User: The target is the bacterial plasmid stabilization system protein ParE: MPVAQKDMLEIVRYISKTLNNSDAADRLATELIVAAESVLPFPYASPVYTSVRPLKHEYRKQFVQNYIMFYWVDEKKKRVTIARVVYAKSDYKQLLE
The starting binder is a nanobody, numbered sequentially: DVQLVESGGGLVQPGGSLRLSCVASGFNFGRSLMGWVRQAPGKGLEWVSDILGLMFINYADSVKGRFAISRDNAKNTLYLQMNRLKPEDTAVYYCARHSLLRRRDPERGIDIAGQGTQVTVSS

Here is the predicted structure of the unmutated complex.
């Protein structure tokens, strides 16, 4: 089940705007894209993110270094949507819809 | 040692096709953003295409629909299939490892490139 190109480009934009363009930031962005592609064979393998707050989608999370990639499976479009990448120690719970 | 070796260039008529290859060694090819840049006579470097993994694939507008990038990670080899070639595609083509964050800036976004292979499109 593919990830949309636009979602992968948004990861690049997020890292570029949030961090400097260091080699470390470049490696992180690269690993996030690779992780997004690795979801395709087993999109339901990652844990469901449980929230007390109602959310629009059944989000799943995957850790990459000190970051969390939140995604959901769009069964109607037969694709994975990357919703958000956040720093794992941030107060990210309010950032999800 | 990190090394990129391009091949497959040549002289072709307008409308023709060529397939470029690039064999990589000395780094983790499968987890690298690999791509092609080109330099036409008297011009600067121009980003052409890149690929990360199997599905993160990007093209310059000038080649979209005519060129196809691909990779074979088992052989550490990057490919560029060039179809419907035009005289303005004439250039030295370089295989490169690209920065993902600066991927469209060939002057600042390449950390290694090969020696290049000449493509000439002429009647």
């Amino acid at each position: 089940m593919p990830v949309a190109q636009k979602d992968m480009l948004e990861i690049v934009r997020y890292i570029s705007k949030t961090l400097n363009n260091s080699d470390a930031a470049d490696r992180l962005a690269t690993e996030l894209i690779v992780a997004a592609e690795s979801v395709l064979p087993f999109p339901y393998a990652s844990p469901v993110y449980t929230s007390v707050r109602p959310l629009k989608h059944e989000y799943r999370k995957q850790f990459v270094q000190n970051y969390i990639m939140f995604y959901w499976v769009d069964e109607k479009k037969k694709r994975v949507t990357i919703a958000r990448v956040v720093y794992a120690k941030s107060d990210y719970k309010q950032l999800l819809e | 040692d990190v090394q990129l070796v391009e091949s497959g260039g040549g002289l072709v008529q307008p409308g023709g096709s060529l397939r470029l290859s690039c064999v990589a060694s000395g780094f983790n090819f499968g987890r690298s953003l690999m791509g092609w840049v080109r330099q036409a006579p008297g011009k600067g470097l121009e980003w052409v295409s890149d690929i990360l993994g199997l599905m993160f694939i990007n093209y310059a507008d000038s080649v979209k629909g005519r060129f196809a990038i691909s990779r074979d990670n088992a052989k550490n080899t990057l490919y560029l299939q060039m179809n419907r070639l035009k005289p303005e595609d004439t250039a030295v083509y370089y295989c490169a490892r690209h920065s993902l964050l600066r991927r469209r800036d060939p002057e600042r976004g390449i950390d290694i490139a090969g020696q290049g292979t000449q493509v000439t499109v002429s009647s």
All structures and binding outcomes here are computed predictions, not measurements.

What does R31M+M55Y+L100N do to the binder?

Reply: Binder R31 forms a salt bridge with target E31, M55 contacts target E37 and L40, and L100 contacts target V12, D26, A29 and T30. The mutant is predicted to bind worse. No reliable complex emerges, and no single swap can be blamed.

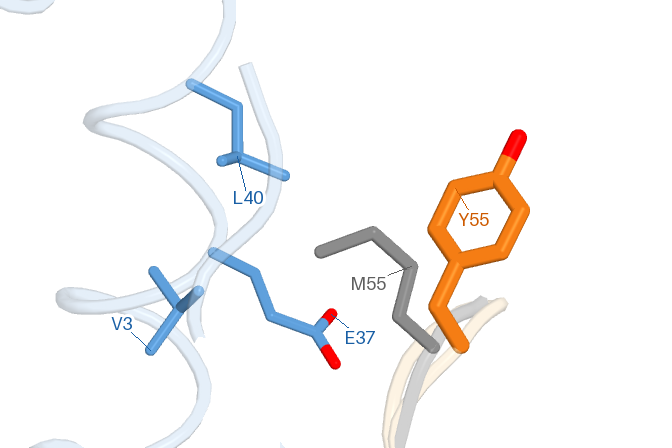
M55Y is overlaid on the starting pose near target V3, E37 and L40, with the old side chain gray, the new orange and target residues blue. Here and below, any dashes link polar atoms that lie close in one sampled model; a bond that most other predictions lack is treated as absent in the text.

User: What about L100T alone?

Reply: L100 rests against target V12, A29 and T30. Predicted affinity is far lower with threonine. The binding mode is uncertain, but a smaller, more polar side chain probably suits this largely nonpolar patch poorly.

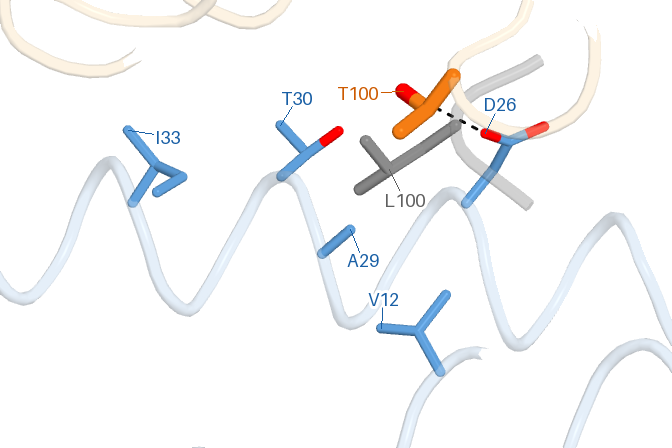
L100T is shown among target V12, A29 and T30.

User: And M55L+N58D+L100Y?

Reply: Besides the M55 and L100 contacts, this involves binder N58's hydrogen bond to target Q5. The mutant is predicted to bind far worse and cannot be placed with confidence. Tyrosine may crowd its site, though the three effects are inseparable.

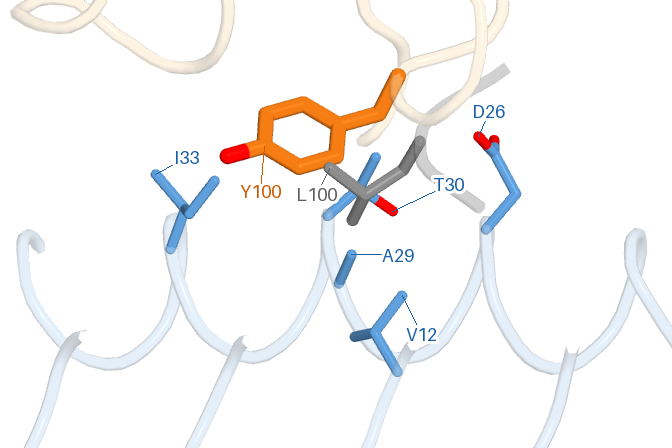
L100Y appears beside target V12, A29 and I33.

User: How does M55Y fare by itself?

Reply: M55 lies against target E37 and L40. This swap is expected to enhance affinity, and the mutant becomes the current lead. Tyrosine keeps those contacts and the backbone hydrogen bond to E37 while reaching target P2 and V3, so its ring likely buries more surface.

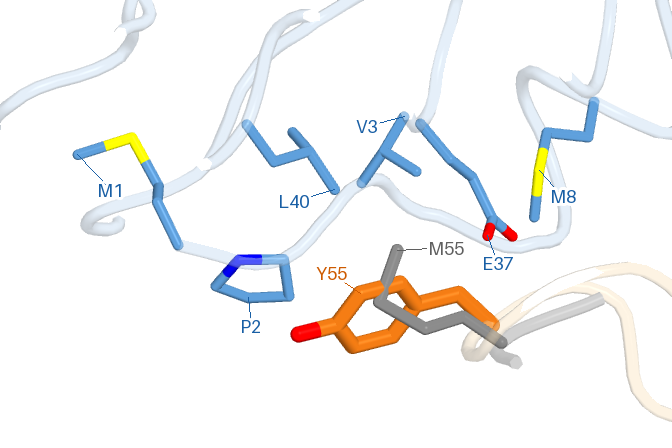
M55Y is shown with target P2, V3, E37 and L40.

User: What happens with Y55K?

Reply: Y55 spans target P2, V3, E37 and L40. With lysine, predicted affinity is much lower, and no dependable pose emerges. A positive charge near E37 apparently cannot replace the ring's packing.

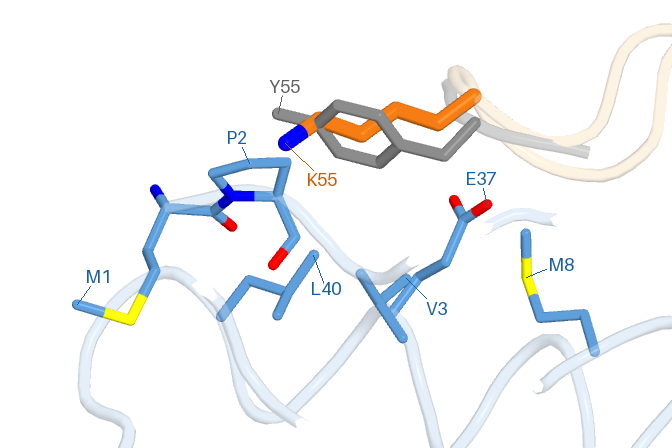
Y55K is overlaid on the earlier pose near target P2, V3, E37 and L40.

User: And F56W, next door?

Reply: F56 nestles against target M8, L9 and I33, with a backbone hydrogen bond to target E37. The mutant is predicted to bind worse. Tryptophan keeps the packing and adds target Q5 but loses that bond, perhaps because its bulk displaces the backbone.

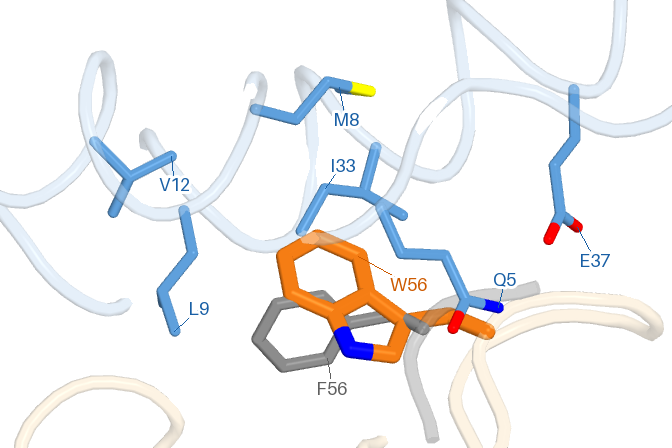
F56W appears among target Q5, M8, L9 and I33.

User: What does G53N+S99K+L101F do?

Reply: G53 grazes target E37, S99 hydrogen-bonds to target D26, and L101 contacts target N21, A25 and D26. Together the swaps are expected to reduce affinity. N53 hydrogen-bonds to E37, K99 forms a salt bridge with target D23, and F101 spreads onto target V12, I15, S16 and A29. However, binder Y55 and F56 lose their backbone bonds to E37, and L100 leaves target T30. Those losses may outweigh the local gains.

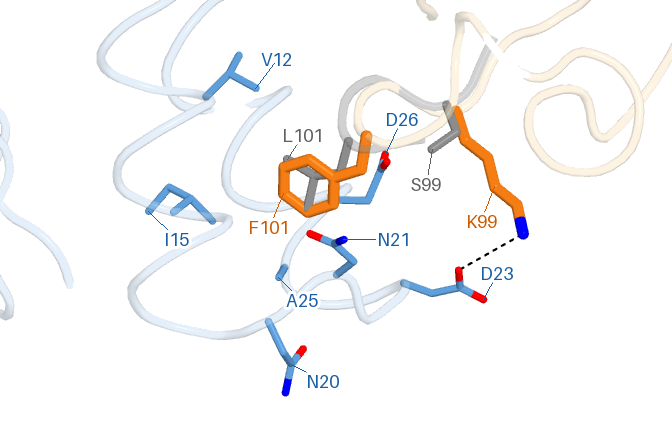
L101F and S99K are shown with target V12, I15, D23 and D26.

User: How about L54A?

Reply: L54 engages target E37 through a backbone hydrogen bond. The mutant is predicted to bind better and becomes the current lead. Alanine keeps the bond, while binder L52 loses contact with target T30. These contacts don't explain the gain.

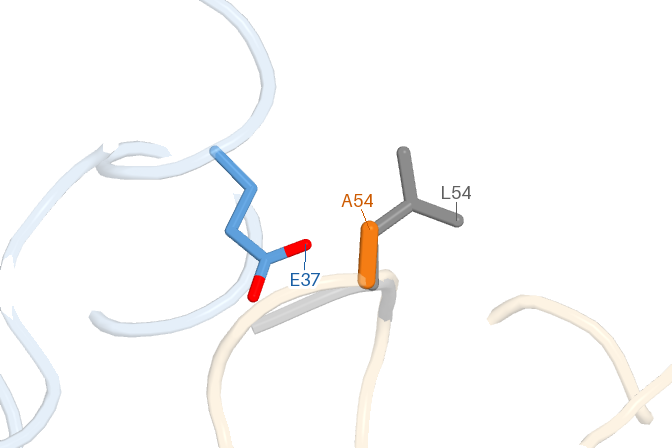
L54A is shown beside target E37.

User: And L52M?

Reply: L52 now leans on target I33 and V34. Predicted affinity is lower with methionine, which touches target T30 and I33 but leaves V34. Branched leucine may fit this helical surface more snugly.

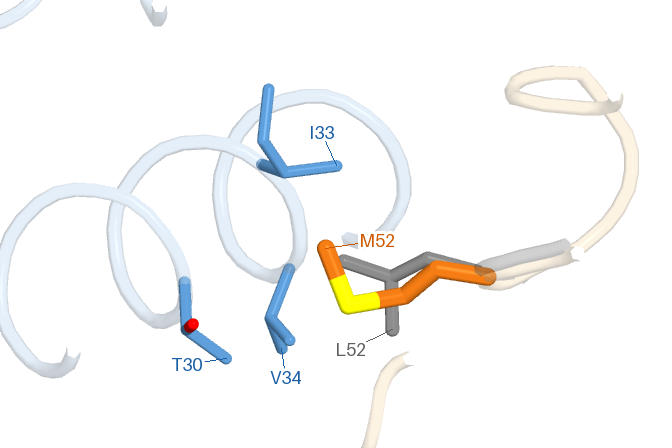
L52M appears alongside target T30, I33 and V34.

User: What comes of M34I+L100I+R104H?

Reply: Binder M34 and R104 make no consistent target contact, while L100 touches target V12 and A29 and has a backbone bond to target D26. Predicted affinity is higher, so all three swaps join the current lead. I100 keeps those interactions and also packs against D26, whereas I34 and H104 still lack steady contacts. A closer fit at 100 is plausible, but no mutant isolates it.

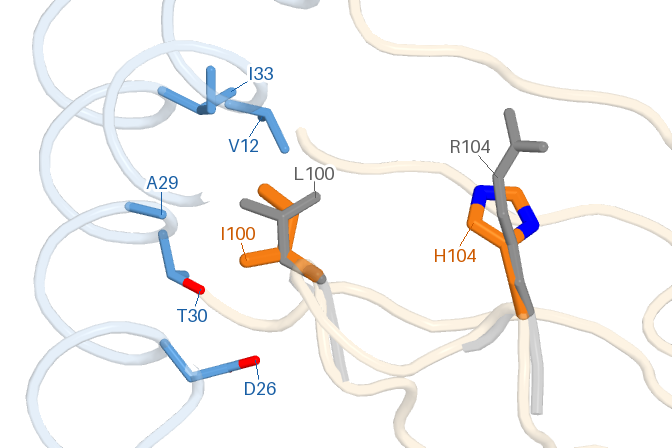
L100I and R104H are shown with target V12, D26 and A29.

User: What about Y55N?

Reply: Y55 still covers target P2, V3, E37 and L40. Asparagine is expected to reduce affinity sharply. Only the backbone bond to E37 survives, suggesting that side-chain packing supplies much of this position's value.

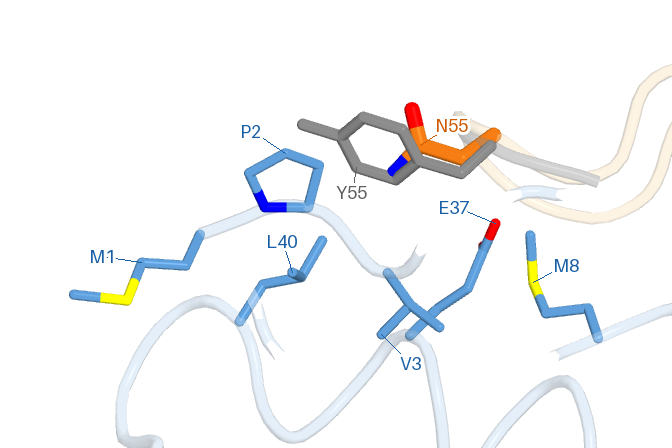
Y55N appears near target P2, V3, E37 and L40.

User: And R31Y+Y55V+F56R?

Reply: R31 now only brushes target T30 and V34, Y55 covers its usual patch, and F56 sits against target M8, L9, V12 and I33. The mutant is predicted to bind far worse, with no trustworthy pose. Arginine in that hydrophobic site is a possible cause, as is losing the ring at 55.

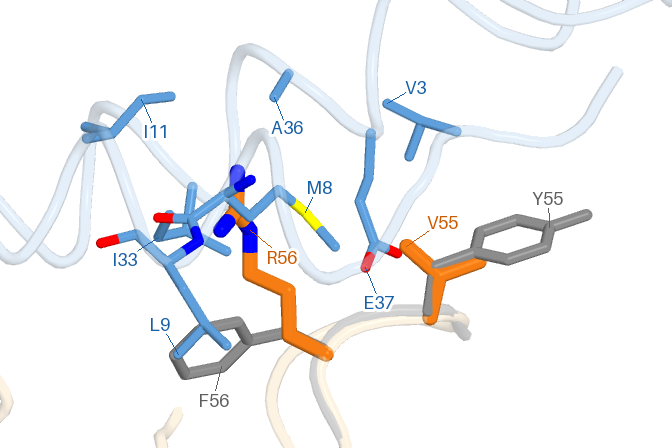
F56R and Y55V are overlaid on the earlier pose near target V3, M8, L9 and I33.

User: How does G53K+I100Q+L101I fare?

Reply: G53 skims target E37, I100 contacts target V12, D26 and A29, and L101 contacts target S16, N21, A25, D26 and A29. Predicted affinity is far lower, and the complex's arrangement is uncertain. Polar glutamine at 100 may share threonine's problem, but the other swaps could contribute.

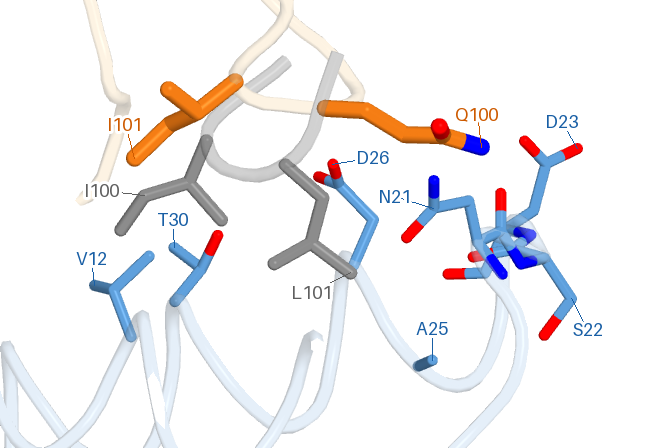
L101I and I100Q are overlaid on the earlier pose near target V12, N21, A25 and D26.

User: What does N58S do?

Reply: N58 hydrogen-bonds to target Q5. This mutant is predicted to bind much worse. Serine hardly reaches Q5 and is probably too short to keep the bond. Elsewhere, binder R102 stops packing against target N21, although binder R31 regains its salt bridge with target E31.

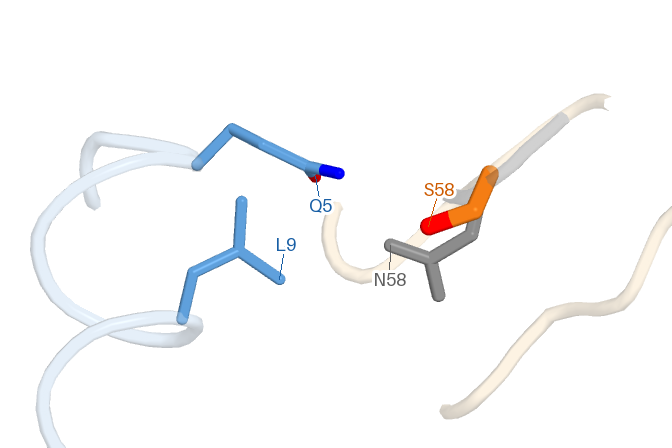
N58S is shown with target Q5 and L9.

User: And R31S?

Reply: In the current lead, R31 makes only glancing contact with target T30 and V34. Predicted affinity is essentially unchanged, so the swap is not kept. Serine grazes the same residues, suggesting that this position contributes little.

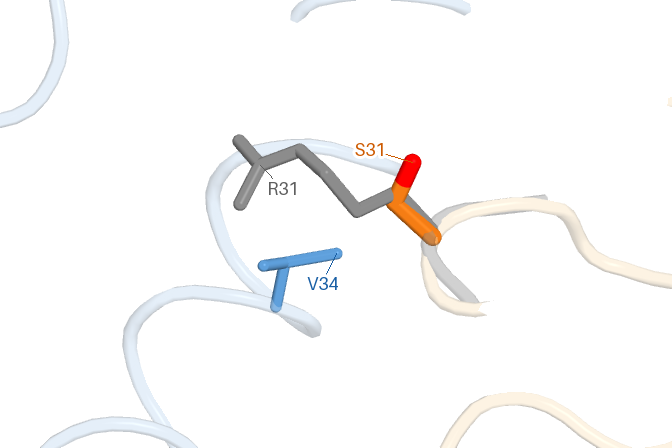
R31S appears near target V34.

User: What happens with F56L?

Reply: F56 contacts target M8, L9, V12 and I33, with a backbone bond to target E37. Leucine is expected to reduce affinity greatly. It retains only L9, likely underfilling the site. Binder Y55, L52 and R102 also lose packing against target V3, V34 and N21, respectively. Restored contacts from binder R31 to target E31 and binder L52 to target T30 apparently don't compensate.

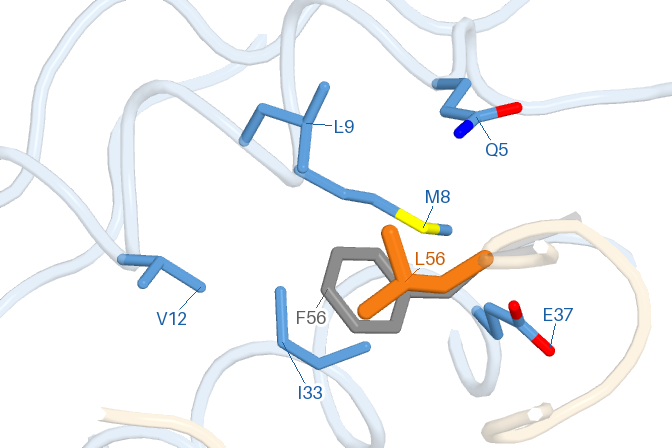
F56L is shown among target M8, L9, V12 and I33.

User: Which design is best overall?

Reply: The current lead, M34I+L54A+M55Y+L100I+R104H, is predicted to bind far better than the starting binder, with moderate confidence in its modeled interface.

Its sequence is: DVQLVESGGGLVQPGGSLRLSCVASGFNFGRSLIGWVRQAPGKGLEWVSDILGAYFINYADSVKGRFAISRDNAKNTLYLQMNRLKPEDTAVYYCARHSILRRHDPERGIDIAGQGTQVTVSS

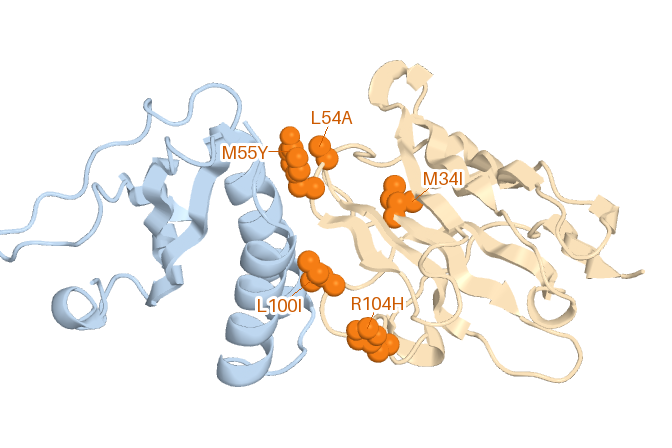
The final complex shows the target in pale blue and the binder in pale orange, with side chains that differ from the start as orange spheres.

User: What does this target want from a binder?

Reply: The predictions favor well-sized hydrophobic side chains along the target's helices and N-terminal loop. Binder position 55 does best with tyrosine over target P2, V3, E37 and L40, and 56 with phenylalanine against target M8, L9, V12 and I33. Branched aliphatic residues suit binder 52, beside target I33 and V34, and binder 100, beside target V12 and A29. Binder L101 extends that packing, though it is never varied alone.

Polar contacts complete the predicted interface: binder N58 bonds to target Q5, and backbone bonds link binder 54–56 to target E37 and binder 100–101 to target D26. Alanine is favored over leucine at binder 54, while 31 tolerates serine.

In the binder, the predictions argue against lysine or asparagine at 55, leucine or tryptophan at 56, methionine at 52, serine at 58 and polar residues at 100. They also caution against gaining contacts at the expense of the backbone bonds to target E37.